Student: The target is the capsid protein of Babuvirus.

Target sequence: MFRQEMARYPKKSIKKRRVGRRKYGSKAATSHDYSSSGSILVPENTVKVFRIEPTDKTLPRYFIWKMFMLLVCKVKPGRILHWAMIKSSWEINQPTTCLEAPGLFIKPEHSHLVKLVCSGELEAGVATGTSDVECLLRKTTVLRKNVTEVDYLYLAFYCSSGVSINYQNRITYHV

Starting binder: SFEERLAFLQKQRQKTKRRLARAQRELRNTSSKKRRKRLRFLIRLLKKLLKRFAKSIKIIRRKIRNQ

A model of the two together, with the target as the first chain:
Amino acid sequence: MFRQEMARYPKKSIKKRRVGRRKYGSKAATSHDYSSSGSILVPENTVKVFRIEPTDKTLPRYFIWKMFMLLVCKVKPGRILHWAMIKSSWEINQPTTCLEAPGLFIKPEHSHLVKLVCSGELEAGVATGTSDVECLLRKTTVLRKNVTEVDYLYLAFYCSSGVSINYQNRITYHV
Amino acid sequence: SFEERLAFLQKQRQKTKRRLARAQRELRNTSSKKRRKRLRFLIRLLKKLLKRFAKSIKIIRRKIRNQ
């Protein structure tokens, strides 16, 4: 499959959805979902970040306890897509100010200001010659992170050869 | 360079100090109990954030001394 020249910048789809059932009596907190999705192109040797922002940002804080992510991407053979979810104390304009490629590690001087929420990698196999390999990642993880109104939440991506990504991300949180 | 990284952190610290000053001014001028409670929480967050900037600046200054 050949990747057509598409919109180079993702069209964000941002949804808030209530996912909540009382699990232990009438005093249990109600769970909420925040969903985002997009189709993006990350150029070679480039770190791109995308802000995740729940529609109820008017709250002073919320607690993320679970994350689900689906990535469908086309990766050149033998290459690795690196991804991370991070919480930053400032609005990121230049991701390489705080993130080191390729692993998307947080630079030591920012370790009190930028926190890794979760991360991972997706490696393409080498058996397909020079054609891009379609790769899929499903990730569900427990996070337990507070996000406040001084925090900025992002997804970050990097692949040395560049990559085309379709993503869905869902955060489950309590207020 | 470490010097450029220090300048960036100092700039962000100053932005945060200005945000704190604005929140403190608004708190003095606001009578709504709900808004005052939220502003006091924001001020506490910004003060904690300034302490984090101080820690990060200390780390980078140490690196500049040791290079």

Every structure and effect on binding here is a computed prediction, presumably a reasonable guess, but not a measurement.

What do the binder edits F8L and L45M do?

Tutor: F8 rests against target W90 and T97, and L45 against target T148 and V150. Predicted binding is about the same. L8 keeps both partners and M45 keeps V150, so these hydrophobic replacements seem tolerated. The starting binder remains the current lead.

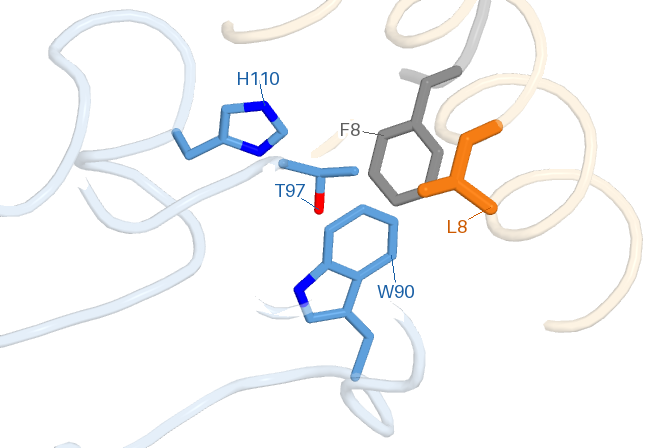
F8L beside target W90, T97 and H110, with the old side chain gray, the new one orange and target residues blue. The close-ups each come from a single predicted structure, whose polar contacts are dashed; the text follows the consensus of the predictions, so the two can differ.

Student: What about R38Q with R52V?

Tutor: R38 hydrogen-bonds to the target's T58 backbone and forms a salt bridge with its E149; R52 touches target H112. The pair is expected to hurt greatly. Q38 has no steady contact, while V52 touches target H112 and L113. Losing the charged anchor at 38 is the likelier cause.

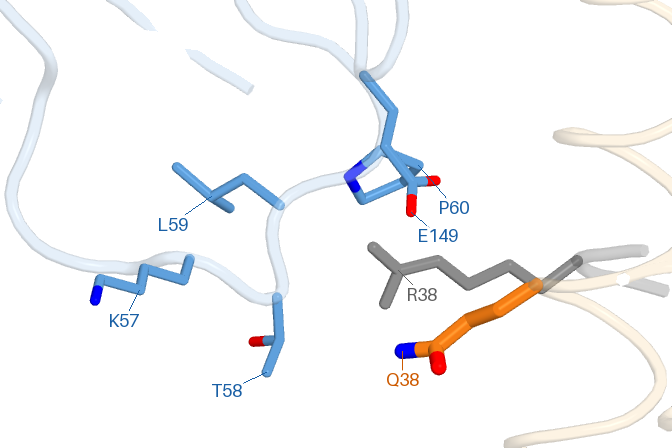
R38Q near target T58 and E149.

Student: And F2Y with L45Q?

Tutor: F2 has no steady target contact, and L45 touches target T148 and V150. This variant is predicted to bind better and becomes the current lead. Y2 also lacks a steady partner, and Q45 keeps both neighbors. Glutamine may suit the partly polar surface around T148, but neither edit is tested alone.

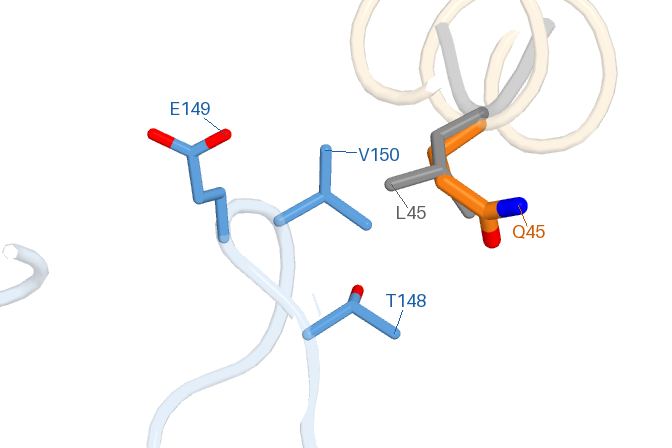
L45Q beside target T148, E149 and V150.

Student: How do R52M and F53W fare?

Tutor: R52 lies against target H112, and F53 against target L113. Predicted binding is far worse. Both replacements gain partners, with W53 reaching target W90, but binder L49, S56 and I59 lose contacts. The larger ring may disturb how the second helix sits.

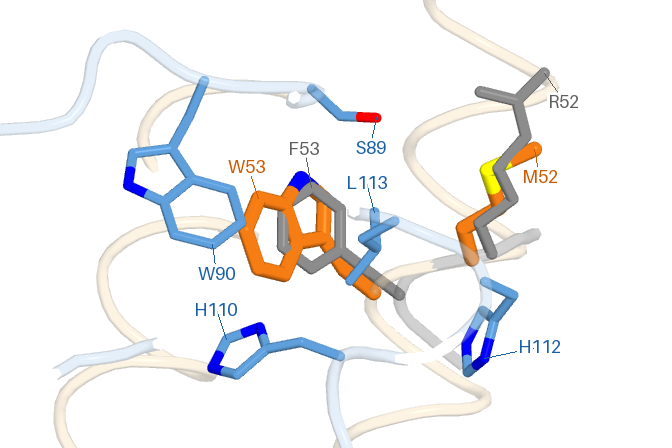
R52M and F53W near target W90, H112 and L113.

Student: What happens with L9V and Q45L?

Tutor: In the current lead, L9 touches target E109, and Q45 target T148 and V150. The edits are expected to hurt. V9 only grazes target H110, while L45 keeps both partners. Valine may be too short, though undoing the glutamine could also matter.

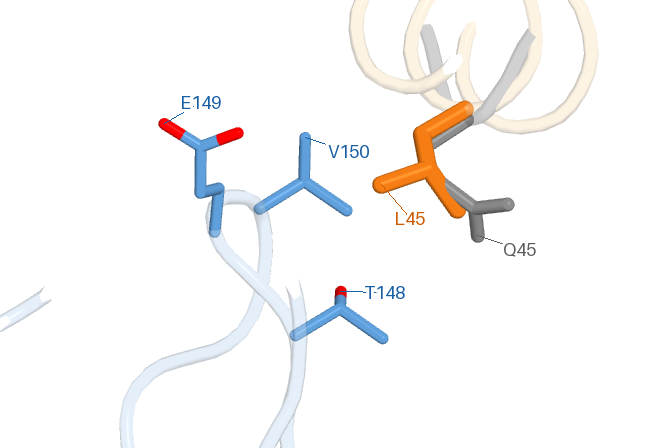
Q45L beside target T148, E149 and V150.

Student: And R5M with R52K?

Tutor: R5 forms a salt bridge with target E109, close to the target's like-charged K107; R52 touches target H112. The variant is predicted to bind worse. M5 merely brushes target T97 and H110, while K52 adds target L113. The lost salt bridge may outweigh any relief from repulsion.

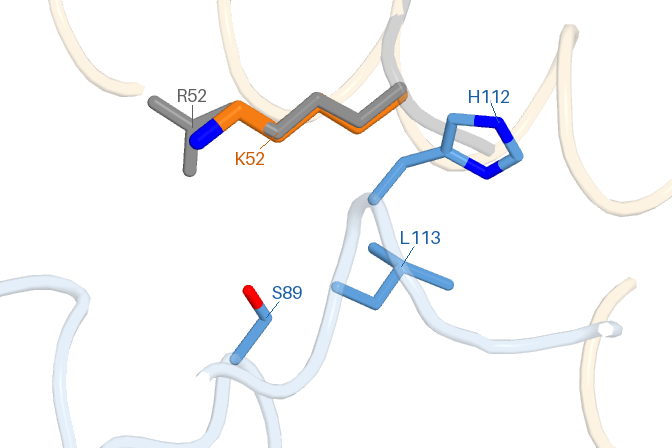
R52K near target H112 and L113.

Student: What about R38I and I60L?

Tutor: R38 holds the target's K57 and T58 backbone and its E149; I60 meets target E109. These edits are expected to hurt badly. I38 touches only target P60, while L60 retains E109. The likely problem is that isoleucine offers neither charge nor side-chain hydrogen bonds.

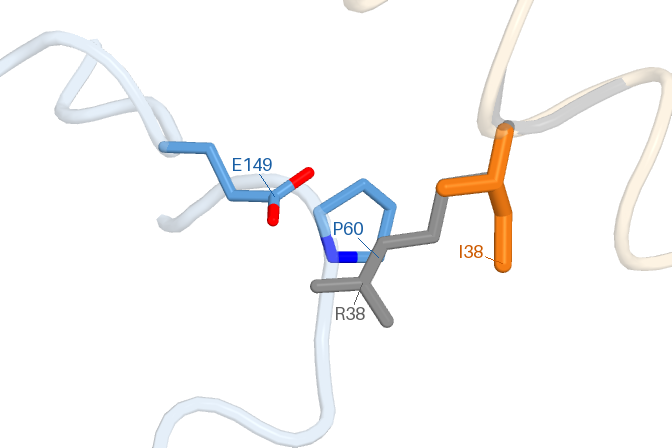
R38I near target P60 and E149, with the old binder overlaid on the new pose.

Student: How about R19Y with Q45L?

Tutor: R19 hydrogen-bonds to the target's E149 backbone, and Q45 touches its T148 and V150. Predicted binding is essentially unchanged, so the current lead stays. Y19 just skims V150, and L45 keeps both partners. That hydrogen bond therefore looks dispensable.

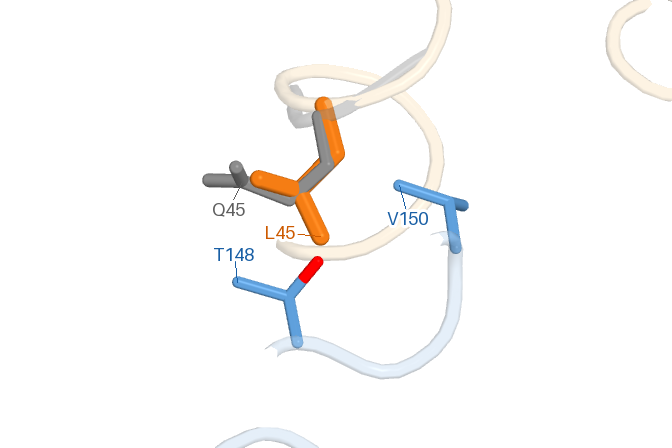
Q45L beside target T148 and V150.

Student: What do R5Y and K55A do?

Tutor: R5 pairs with target E109, and K55 leans on target H112. The variant is predicted to bind far worse. Y5 hydrogen-bonds to the target's H110 and E109 backbone, but the salt bridge is gone and A55 hardly reaches H112. Either loss could be responsible.

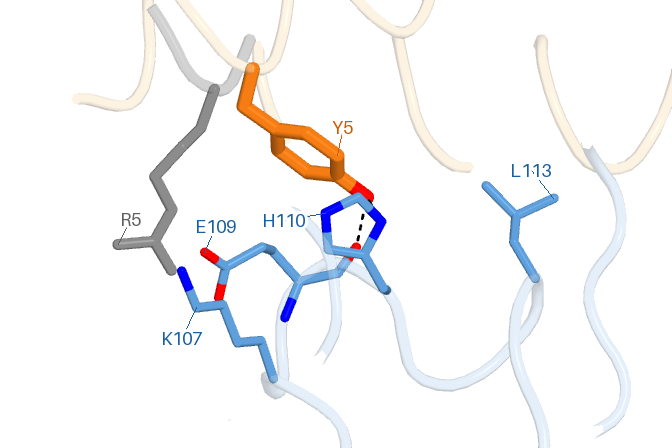
R5Y near target K107, E109 and H110.

Student: And F41W with I59A?

Tutor: F41 sits against target P60, R61 and T148, and I59 against target P108 and E109. The pair is expected to hurt severely. W41 gains a hydrogen bond to the P60 backbone but leaves T148, and A59 has no steady contact. The new bond apparently cannot repay the lost packing.

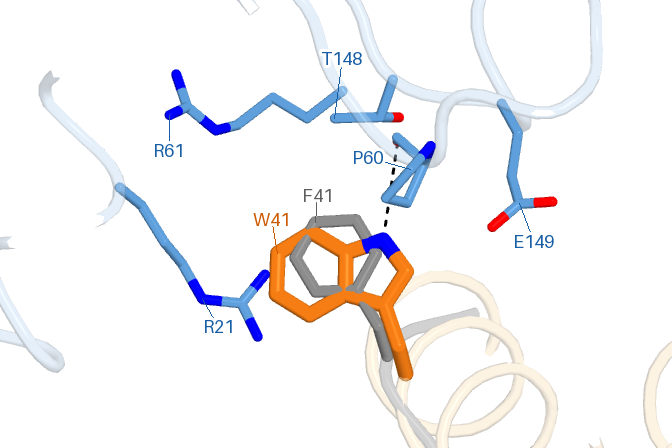
F41W near target P60, R61 and T148.

Student: What about L9M and I60T?

Tutor: Both original residues touch target E109. Predicted binding is much worse. M9 keeps E109 and adds target H110, whereas T60 scarcely meets E109. The smaller, more polar threonine may pack poorly there, although contacts also disappear elsewhere.

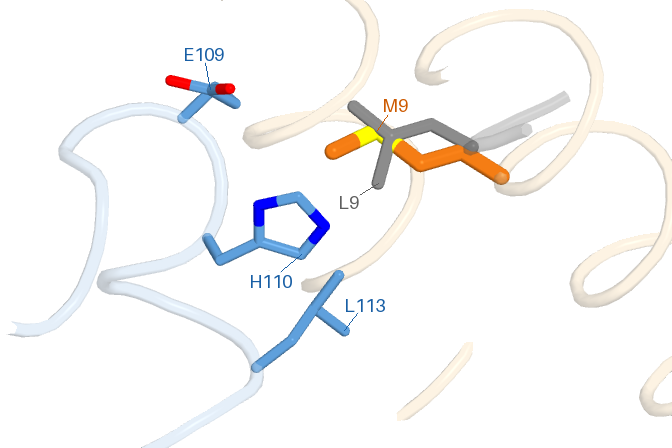
L9M near target E109 and H110.

Student: How does R19Y fare with R38L?

Tutor: R19 bonds to the target's E149 backbone, while R38 links its K57, T58 and E149. This variant is predicted to bind far worse. Y19 hydrogen-bonds to E149, but L38 touches only target P60. Since R19Y is tolerated alongside Q45L, suspicion falls on R38L.

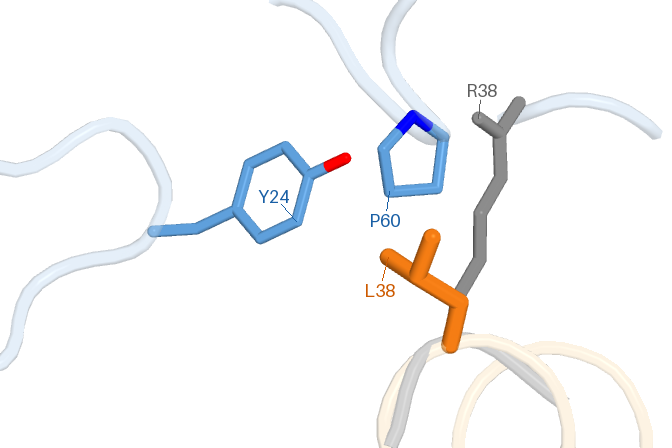
R38L near target Y24 and P60, with the old binder overlaid on the new pose.

Student: And R52N with K63M?

Tutor: R52 rests on target H112, and K63 on target P108. The edits are expected to help, and both enter the current lead. N52 keeps H112 and hydrogen-bonds to its backbone, while M63 only brushes target P108 and E109. The short amide's bond is a plausible reason, though the edits are not separated.

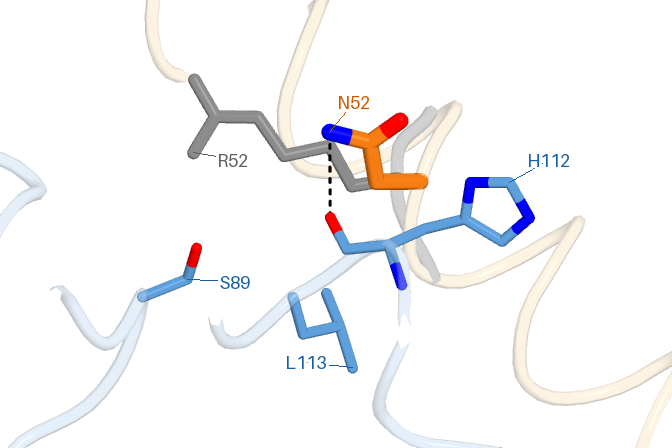
R52N near target S89, H112 and L113.

Student: What happens with L46F and I59L?

Tutor: L46 touches target V150, and I59 target P108 and E109. The variant is predicted to bind worse. F46 keeps V150, but L59 loses P108, and binder R19 loses its hydrogen bond. Added bulk or altered branching may spoil the fit.

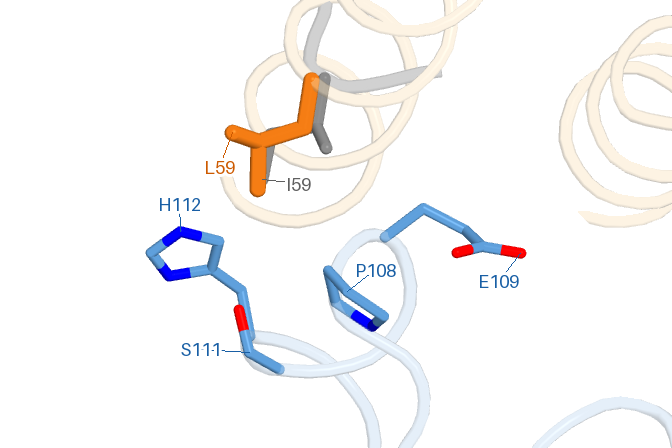
I59L near target P108 and E109.

Student: What about L9E with I60F?

Tutor: L9 and I60 both lie against target E109. The pair is expected to hurt greatly. No reliable bound arrangement emerges, so contacts cannot explain the result. Repulsion between glutamates and crowding by phenylalanine are both possibilities.

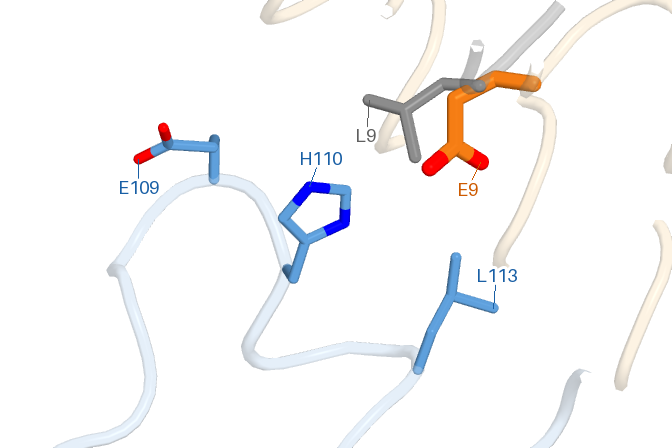
L9E with target E109, H110 and L113.

Student: And R5N with R38Y?

Tutor: These arginines form salt bridges with target E109 and E149, respectively. Predicted binding is far worse. N5 and Y38 hydrogen-bond to those same glutamates, but Y38 misses the target's K57 and T58 backbone. Neutral hydrogen bonds seem a poor substitute for the arginines' interactions.

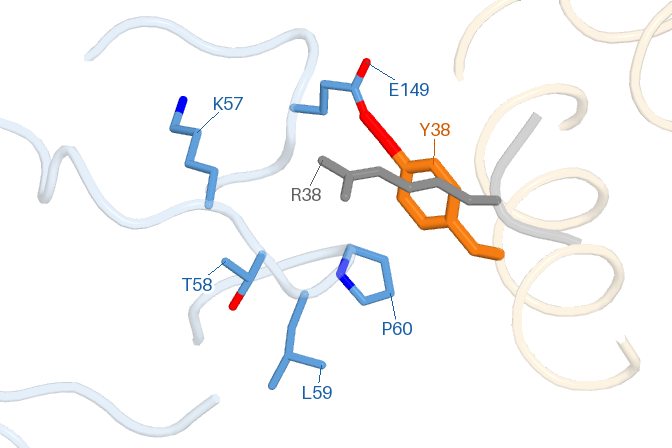
R38Y near target K57, T58, P60 and E149.

Student: How do F8Y and N52T fare?

Tutor: F8 touches target W90, T97 and H110, and N52 bonds to the target's H112 backbone. The edits are expected to hurt. Y8 keeps the same partners, while T52 touches target H112 and L113 without that bond. Its loss is the likelier cause, though tyrosine's hydroxyl may contribute.

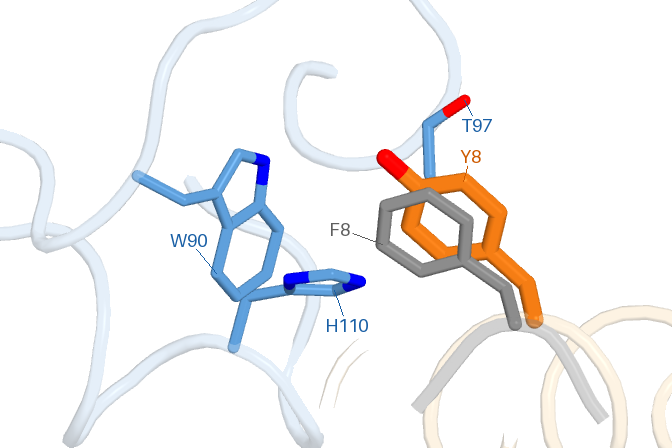
F8Y beside target W90, T97 and H110.

Student: Which design comes out best, and what does this target want?

Tutor: The current lead, carrying F2Y, L45Q, R52N and K63M, is predicted to bind far better than the start, with a confidently modelled interface.

Final binder: SYEERLAFLQKQRQKTKRRLARAQRELRNTSSKKRRKRLRFLIRQLKKLLKNFAKSIKIIRRMIRNQ

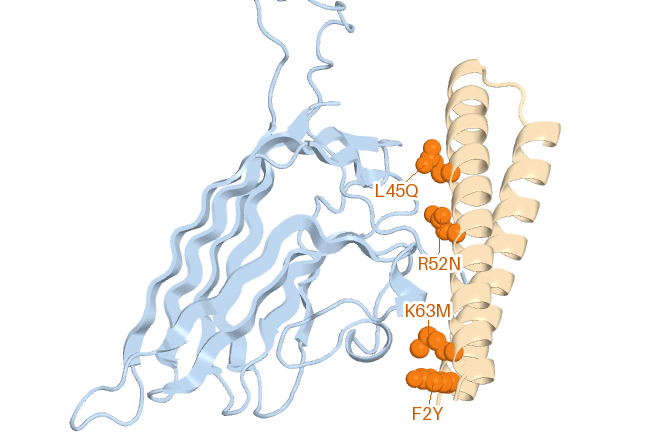
The final complex, with the target pale blue, the binder pale orange and the changed side chains as orange spheres.

The predictions most clearly favor arginine at binder position 38, reaching both the target's K57 and T58 backbone and its E149. They also favor binder R5 opposite target E109. Amides appear to suit binder position 52, where asparagine bonds to the target's H112 backbone, and less certainly position 45, beside target T148.

Around these, the predictions favor keeping the binder's hydrophobic packing: F41 on target P60, F53 on target L113, and L9, I59 and I60 around target E109. They disfavor removing the charge at 5 or 38, enlarging the rings at 41 or 53, and shrinking or reshaping 9, 59 or 60. Because the edits come in pairs, each preference remains an inference.